A nanobody against a putative bacterial restriction endonuclease domain

The nanobody covers a largely nonpolar stretch of strands, with adjoining loops and a helix, on its target, a bacterial putative restriction endonuclease domain-containing protein. All structures and binding effects here are computed; none is measured.

Target sequence: MGERAIVSAQDPIRLGPHSEPQPDVALLRPRPDFYASAHPGPEDVLLIVEVAETSADYDRTVKIPLYARHGIPEAWLVDLAEERVEIYRQPGPEGYREIHIARRGDMVSPALVPGLAVAIEEILG

Starting nanobody: QVQLQESGGGLVQAGGSLRLSCAASGSISSTDSMGWYRQAPGKQREFVAISAGRFNMYAGSVKGRFTISRDNAKNTVYLQMNSLEPEDTAVYYCNVFKGWREYWGQGTQVTVSA

Folding the sequences together gives this model.
Amino acid sequence: MGERAIVSAQDPIRLGPHSEPQPDVALLRPRPDFYASAHPGPEDVLLIVEVAETSADYDRTVKIPLYARHGIPEAWLVDLAEERVEIYRQPGPEGYREIHIARRGDMVSPALVPGLAVAIEEILG
Amino acid sequence: QVQLQESGGGLVQAGGSLRLSCAASGSISSTDSMGWYRQAPGKQREFVAISAGRFNMYAGSVKGRFTISRDNAKNTVYLQMNSLEPEDTAVYYCNVFKGWREYWGQGTQVTVSA
Repeated sequence: MGERAIVSAQDPIRLGPHSEPQPDVALLRPRPDFYASAHPGPEDVLLIVEVAETSADYDRTVKIPLYARHGIPEAWLVDLAEERVEIYRQPGPEGYREIHIARRGDMVSPALVPGLAVAIEEILG
Repeated sequence: QVQLQESGGGLVQAGGSLRLSCAASGSISSTDSMGWYRQAPGKQREFVAISAGRFNMYAGSVKGRFTISRDNAKNTVYLQMNSLEPEDTAVYYCNVFKGWREYWGQGTQVTVSA
């Protein structure tokens, strides 16, 4: 696992021929071409973050399972209305097998980028 | 094409503070990534802090001591460095990721004396 990740915001991730979501934030593996020849695929993604003000139910029932089915190793759902971050890990065809809740006061690191610390209160605003 | 100009480095005693600035040429969206890396002599360049949209992310080694902020109207990112330690001595590089391209500044030296 590299010590460095590229932070991408609202850029497409190619999950399949007809699925290119634009997550609010993605942490990507570095590549020499910086994705100039093709958008990142699931194998390039270390973390996806979705921020939901009023769309948390849609994100939880549609986007999170989509990411799990495509093997995205970790996804965070930032639920602004409930003031929490849902951290999803261990993807599989039935969804993520590991779910944790983080709240203000917590510092969380993505599993694949342990040297990076995110203050949950700064995400929630 | 983005050009980056760092400033604010210098020599400071342990326990002191410095504020780094990095101004970007051209249009930078509030969601584009702007941040800081550092490289000490004989070591690899390491992540320090990055700001993208509402997300401010920090290396664990600087958490609680360093604060990243942005002035989007000026296309400028700042790094407020408090409680500096000799281990923070390094060249600090500004970094921008925009349009599937990565841009780097020339670096600014920070030296923290015991």

Numbering is sequential along each chain and follows no antibody scheme. Mutations are always in the nanobody, and target residues are marked as such. Each step modifies the working design, the best so far, which is initially the starting nanobody.

Step 1 combines S33Y in CDR1 with W100G in CDR3. S33 rests on target V7, and W100 lies against target D11, Y35, H39 and P40. The short version for this pair: binding is predicted to be much worse. No reliable bound structure emerges. Glycine plausibly strips away a broad contact, while tyrosine may crowd target V7.

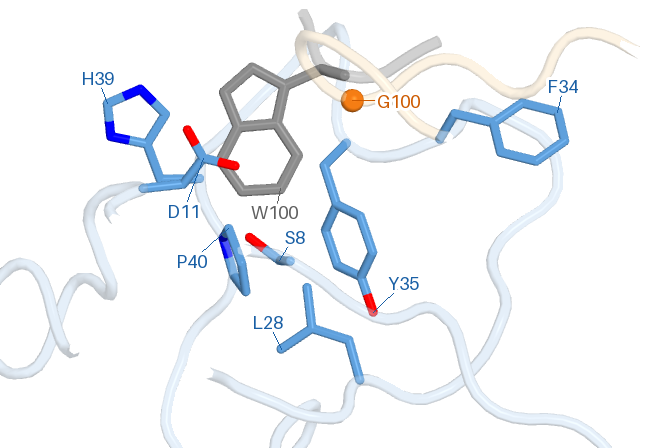
W100G overlaid on the earlier pose near target D11, Y35, H39 and P40, with the old side chain gray, the new residue orange and the target blue. Here and below, any dashes link polar atoms that lie close in one sampled model; the text counts only contacts that most of the models share.

Step 2 makes A59L, F97Y and W100F. A59 in CDR2 grazes target G115, F97 in CDR3 sits on target I6 and S8, and W100 covers the patch around target Y35. Due to these mutations, the predicted interaction is undermined. Both CDR3 positions stay aromatic, and with the placement uncertain, the cause is unclear.

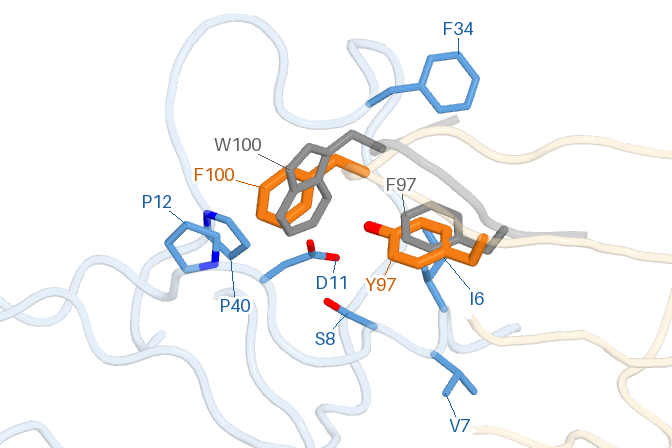
W100F and F97Y beside target I6, S8, D11 and F34.

Step 3 introduces T31N, A52N and E102D. T31 in CDR1 brushes target A9 and Q10, and A52 in CDR2 brushes target V7. E102 in CDR3 forms a salt bridge with target R4 and touches target F34. Bottom line on this set: poorer predicted binding. The new contacts are unresolved, though the shorter aspartate may reach its partners less easily.

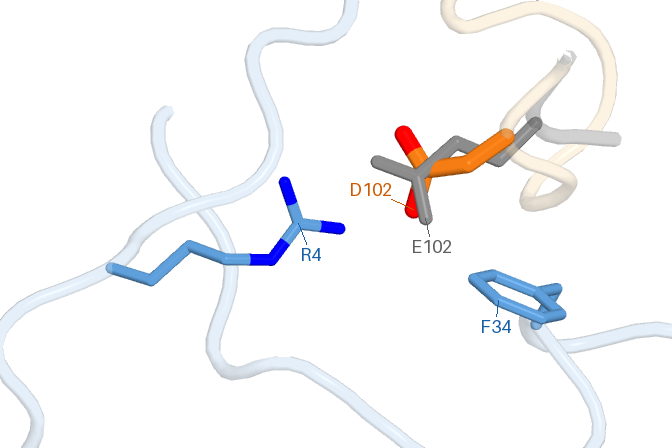
E102D overlaid on the earlier pose, with target R4 and F34.

Step 4 tries S33Y, Y58F and W100D. S33 meets target V7, Y58 in CDR2 pairs backbone to backbone with target A117, and W100 contacts the patch that includes target D11. As a result, much of the predicted affinity is lost. No dependable pose is found, but replacing a large ring with a carboxylate near target D11 could cost packing and add repulsion.

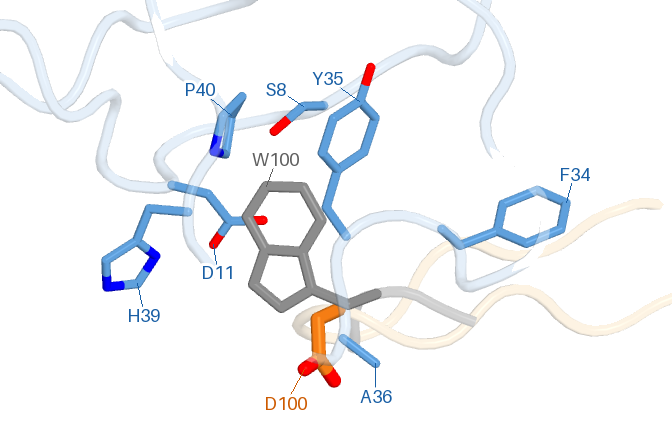
W100D among target D11, Y35, H39 and P40.

Step 5 makes T31R, Y58V and E102F, at the light contact with target A9 and Q10, the backbone bond to target A117 and the salt bridge to target R4. In short, binding is expected to be much worse. The variant cannot be placed reliably, so the effects of altered charge and shape remain inseparable.

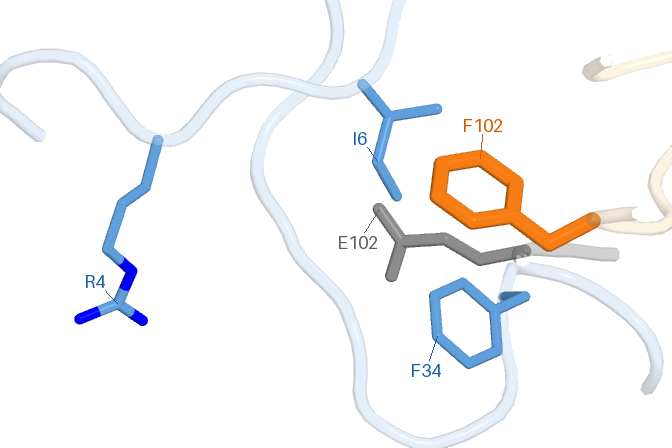
E102F near target R4, I6 and F34.

Step 6 pairs A52L with N56T in CDR2, where the old residues only skim target V7 and E122, respectively. Due to this pair, the modelled interaction is severely undermined. The geometry is uncertain; leucine may need more room than position 52 offers.

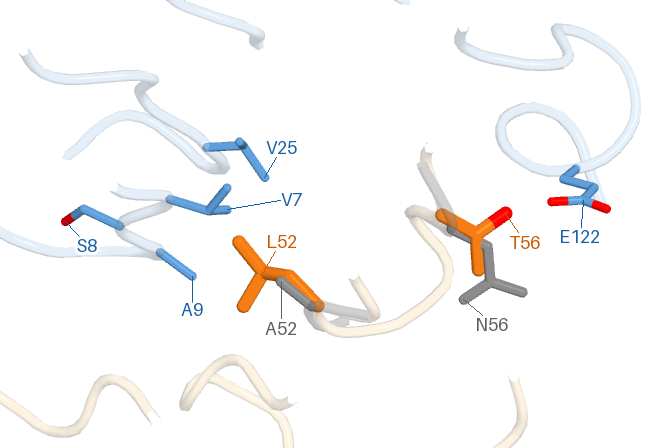
A52L and N56T overlaid on the earlier pose, near target V7 and E122.

Step 7 combines F97Y and E102V. F97 lies on target I6 and S8, while E102 engages target R4 and F34. The bottom line is poorer predicted binding. There is no trustworthy pose, but valine cannot keep the salt bridge, which may matter in this background.

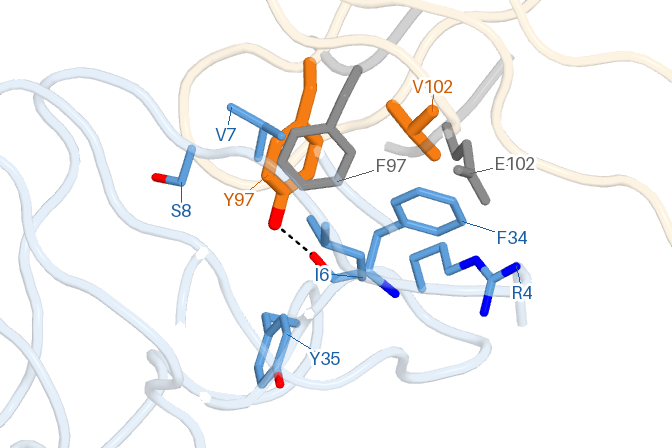
F97Y and E102V with target R4, I6, S8 and F34.

Step 8 joins I50V, in CDR2 against target V7, with F97Y over target I6 and S8. As a result, predicted affinity falls sharply. Both changes are chemically small, and no settled structure is available to explain the loss.

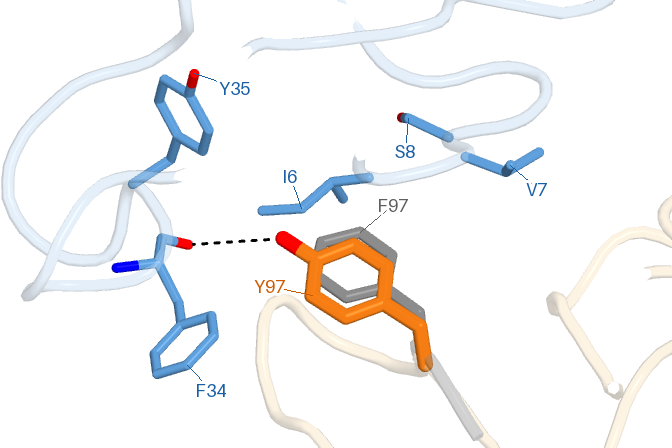
F97Y beside target I6, S8 and F34.

Step 9 makes M57R, N95E and F97L. M57 in CDR2 nestles against target L116 and V118, N95 in CDR3 has no lasting contact, and F97 covers target I6 and S8. The short version for these three: predicted binding is much worse. Placement is unreliable, although a charged arginine would plausibly suit the nonpolar surface poorly.

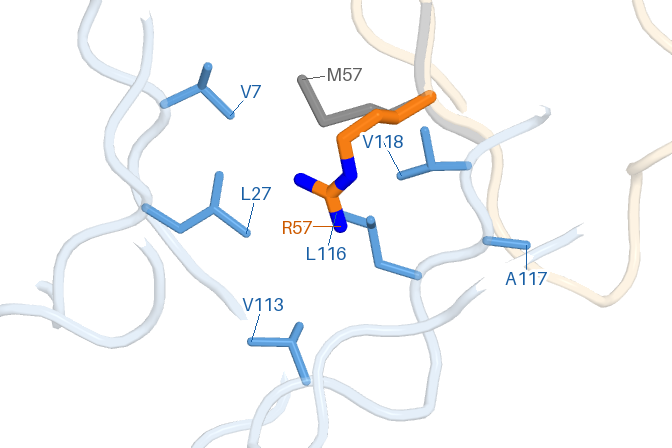
M57R overlaid on the earlier pose, near target L27, L116 and V118.

Step 10 combines I50V, at the contact with target V7, and E102V, at the contact with target R4 and F34. Due to these mutations, the computed interaction is greatly weakened. No clear pose results; trimming a nonpolar contact while removing a salt bridge may be too costly here.

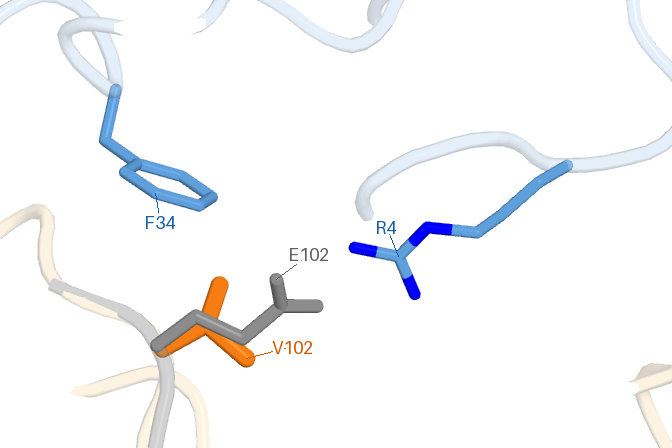
E102V overlaid on the earlier pose, with target R4 and F34.

Step 11 tries R54M and Y58W in CDR2. R54 touches target V51 and hydrogen bonds to the backbone of target I123, while Y58 pairs with target A117. Bottom line on this pair: much poorer predicted binding. The arrangement is undetermined, but methionine cannot supply arginine's hydrogen bond, and tryptophan may be too bulky.

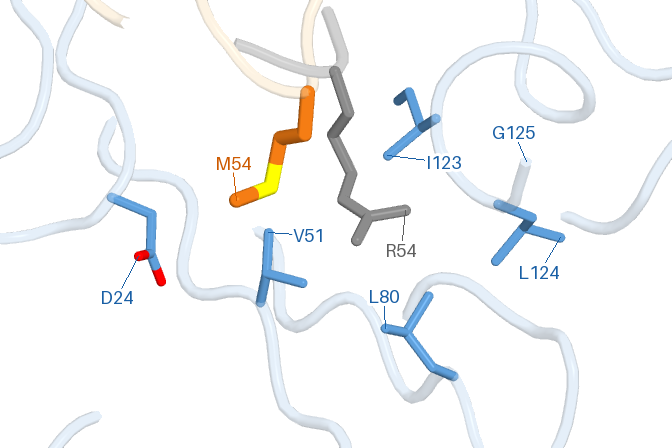
R54M overlaid on the earlier pose, near target V51, L80 and I123.

Step 12, still from the starting nanobody, makes N56V, F97Y and W100F. N56 skims target E122, F97 sits on target I6 and S8, and W100 covers target D11, Y35, H39 and P40. As a result, predicted affinity is gained, and this becomes the working design.

V56 now rests against target E122. Y97 keeps the old contacts and adds target F34, hydrogen bonding to its backbone, presumably through the new hydroxyl. F100 holds the tryptophan's patch and adds target P12. Elsewhere, R54 moves from target V51 to L80, and F55 exchanges target V51 and I123 for V7 and V118. The same CDR3 mutations fared worse alongside A59L in step 2, so their value seems to depend on the accompanying CDR2 residues.

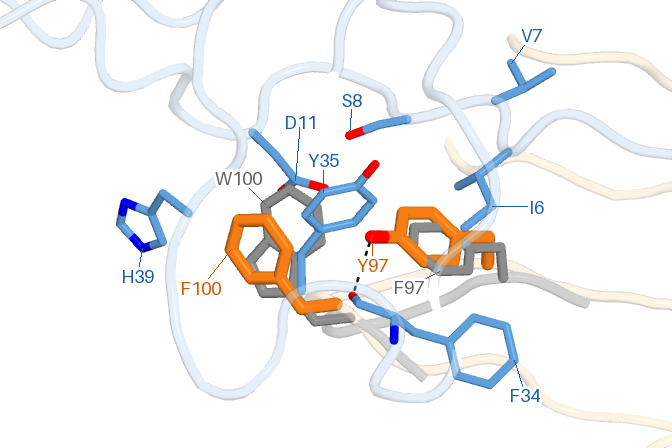
W100F and F97Y against target I6, S8, D11, F34 and Y35.

Step 13 combines I50V and A59L. I50 lies on target V7, and A59 grazes target G115 and L116. The short version for this pair: much better predicted binding, and both are carried forward. V50 and L59 keep the same partners, while framework Y37 gains a hydrogen bond to the backbone of target A5 and Y97 loses its packing against target F34. These shifts hardly explain so large a gain. Both mutations appeared in earlier losing variants, suggesting that context matters.

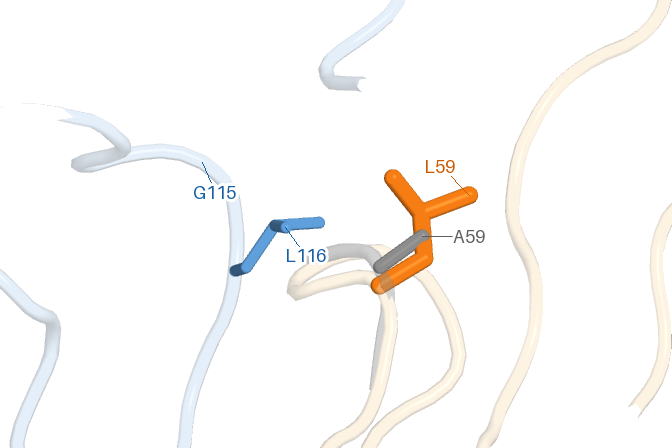
A59L beside target G115 and L116.

Step 14 makes R54G and F100Y. R54 contacts target L80 and I123 and bonds to the backbone of target I123 and L124; F100 covers target D11, P12, Y35, H39 and P40. Due to these mutations, the predicted interaction is undermined, and neither is kept. G54 merely brushes target E122 and I123, Y100 loses target P12 and P40, and Y37 loses its bond to target A5. Reduced contact at either mutated site could be responsible.

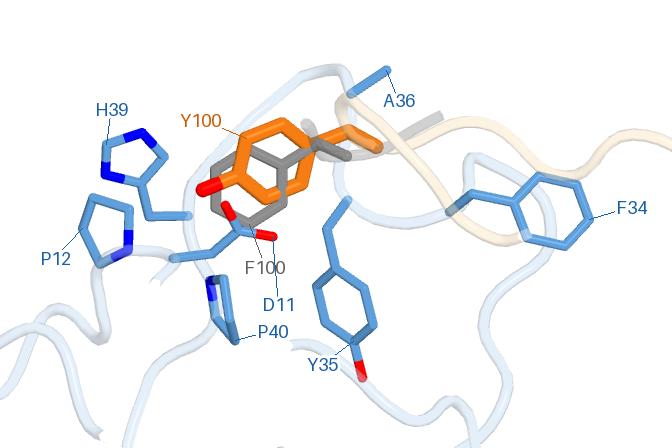
F100Y with target D11, P12, Y35, H39 and P40.

Step 15 introduces G99A and E102V in CDR3. G99 lightly touches target D11, and E102 now rests on target F34 without its original salt bridge. The bottom line is improved predicted binding, and both join the working design. A99 and V102 keep those contacts, F55 regains target I123 and Y97 again lies against target F34, although Y37 loses its bond to target A5. Valine plausibly suits the aromatic neighbor once there is no salt bridge to sacrifice, unlike in steps 7 and 10, but alanine may also help by stiffening the loop.

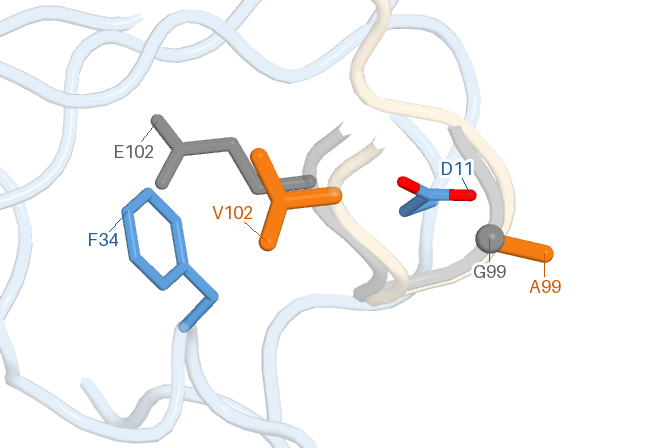
E102V and G99A with target F34 and D11.

Step 16 tries S33V and R54I. S33 touches target V7 and bonds to its backbone; R54 touches target L80 and bonds to the backbone of target I123 and L124. As a result, predicted affinity is neither clearly gained nor lost, and the working design stands. V33 spreads over target V7, S8 and A9, and I54 meets target V51. Y97 adds target V7, while F55 loses target I123. New nonpolar packing may roughly offset the missing hydrogen bonds.

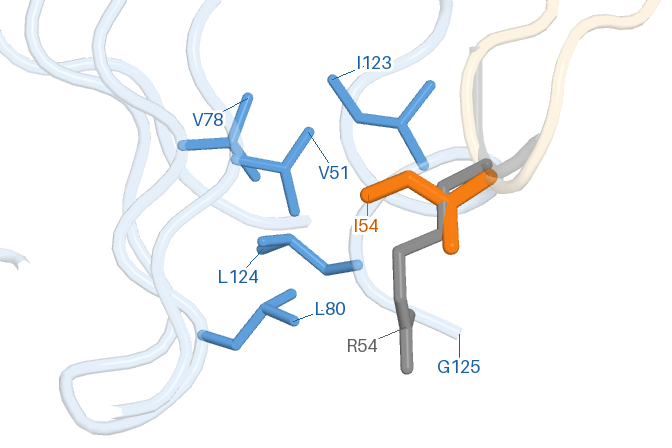
R54I near target V51, L80, I123 and L124.

Step 17 pairs S33T, at the hydrogen bond to target V7, with L59F, at the light contact with target G115 and L116. In short, binding is expected to be worse, and the pair is dropped. T33 preserves serine's contacts, and F59 only skims target R4, G115 and L116. Y97 adds target V7 and F55 loses target I123, but both shifts also occurred in step 16, so the contacts leave the decline unexplained.

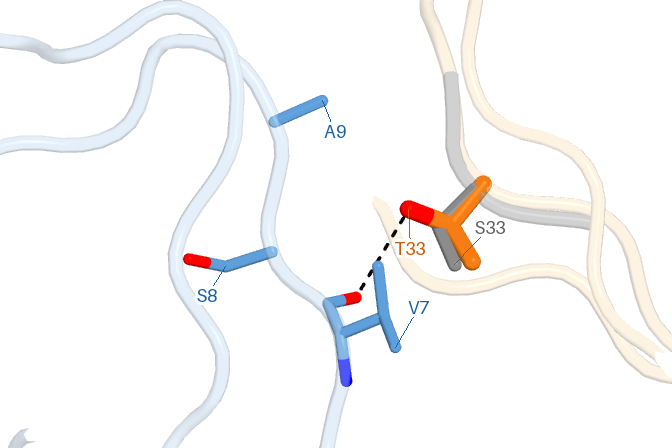
S33T beside target V7, S8 and A9.

Step 18 makes F100M and V102D. F100 occupies the patch that includes target P12 and Y35, and V102 rests on target F34. Due to this pair, the modelled interaction is weakened, and the working design is retained. M100 loses target P12 but keeps the other partners, and D102 still meets target F34. A flexible chain may fill the patch less well than a ring, and a carboxylate may suit the nonpolar neighbor poorly.

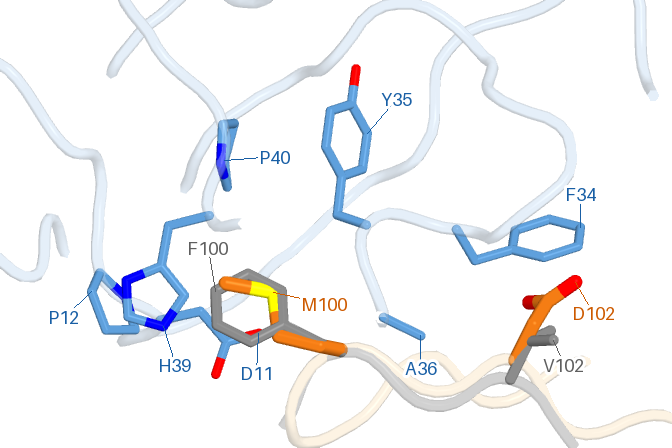
F100M and V102D with target P12, F34, Y35 and H39.

The best design overall comes from step 15 and carries I50V, N56V, A59L, F97Y, G99A, W100F and E102V. It is predicted to bind far better than the starting nanobody, and its interface is modelled with confidence.

Final nanobody: QVQLQESGGGLVQAGGSLRLSCAASGSISSTDSMGWYRQAPGKQREFVAVSAGRFVMYLGSVKGRFTISRDNAKNTVYLQMNSLEPEDTAVYYCNVYKAFRVYWGQGTQVTVSA

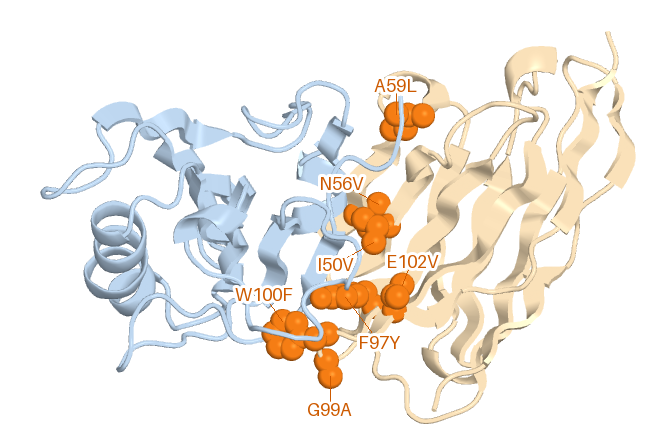
The whole final complex, with the target pale blue, the nanobody pale orange and side chains that differ from the start as orange spheres.

The predictions favor a binder with a nonpolar center and hydrogen bonds to the target's backbone. F47, F55 and M57 together cover target V25, L27, V49, L116, V118 and I123, while the backbones of Y58 and G60 pair with target A117 and G115. Compact S33 and V50 sit on target V7. R54 bonds to the backbone of target I123 and L124, although isoleucine there does about as well when paired with V33. In CDR3, the favored combination is tyrosine at 97, reaching the backbone of target F34, phenylalanine at 100, spanning target P12, Y35 and P40, and valine at 102 against target F34. Aliphatic V56, L59 and A99 accompany them with lighter contacts.

The predictions disfavor combinations that put bulky residues at 33 or 52, charge at 57, glycine at 54, aspartate at 102 or a nonaromatic residue at 100. No mutation was tested alone, and several of those retained also appeared in losing variants, so these preferences are best applied together.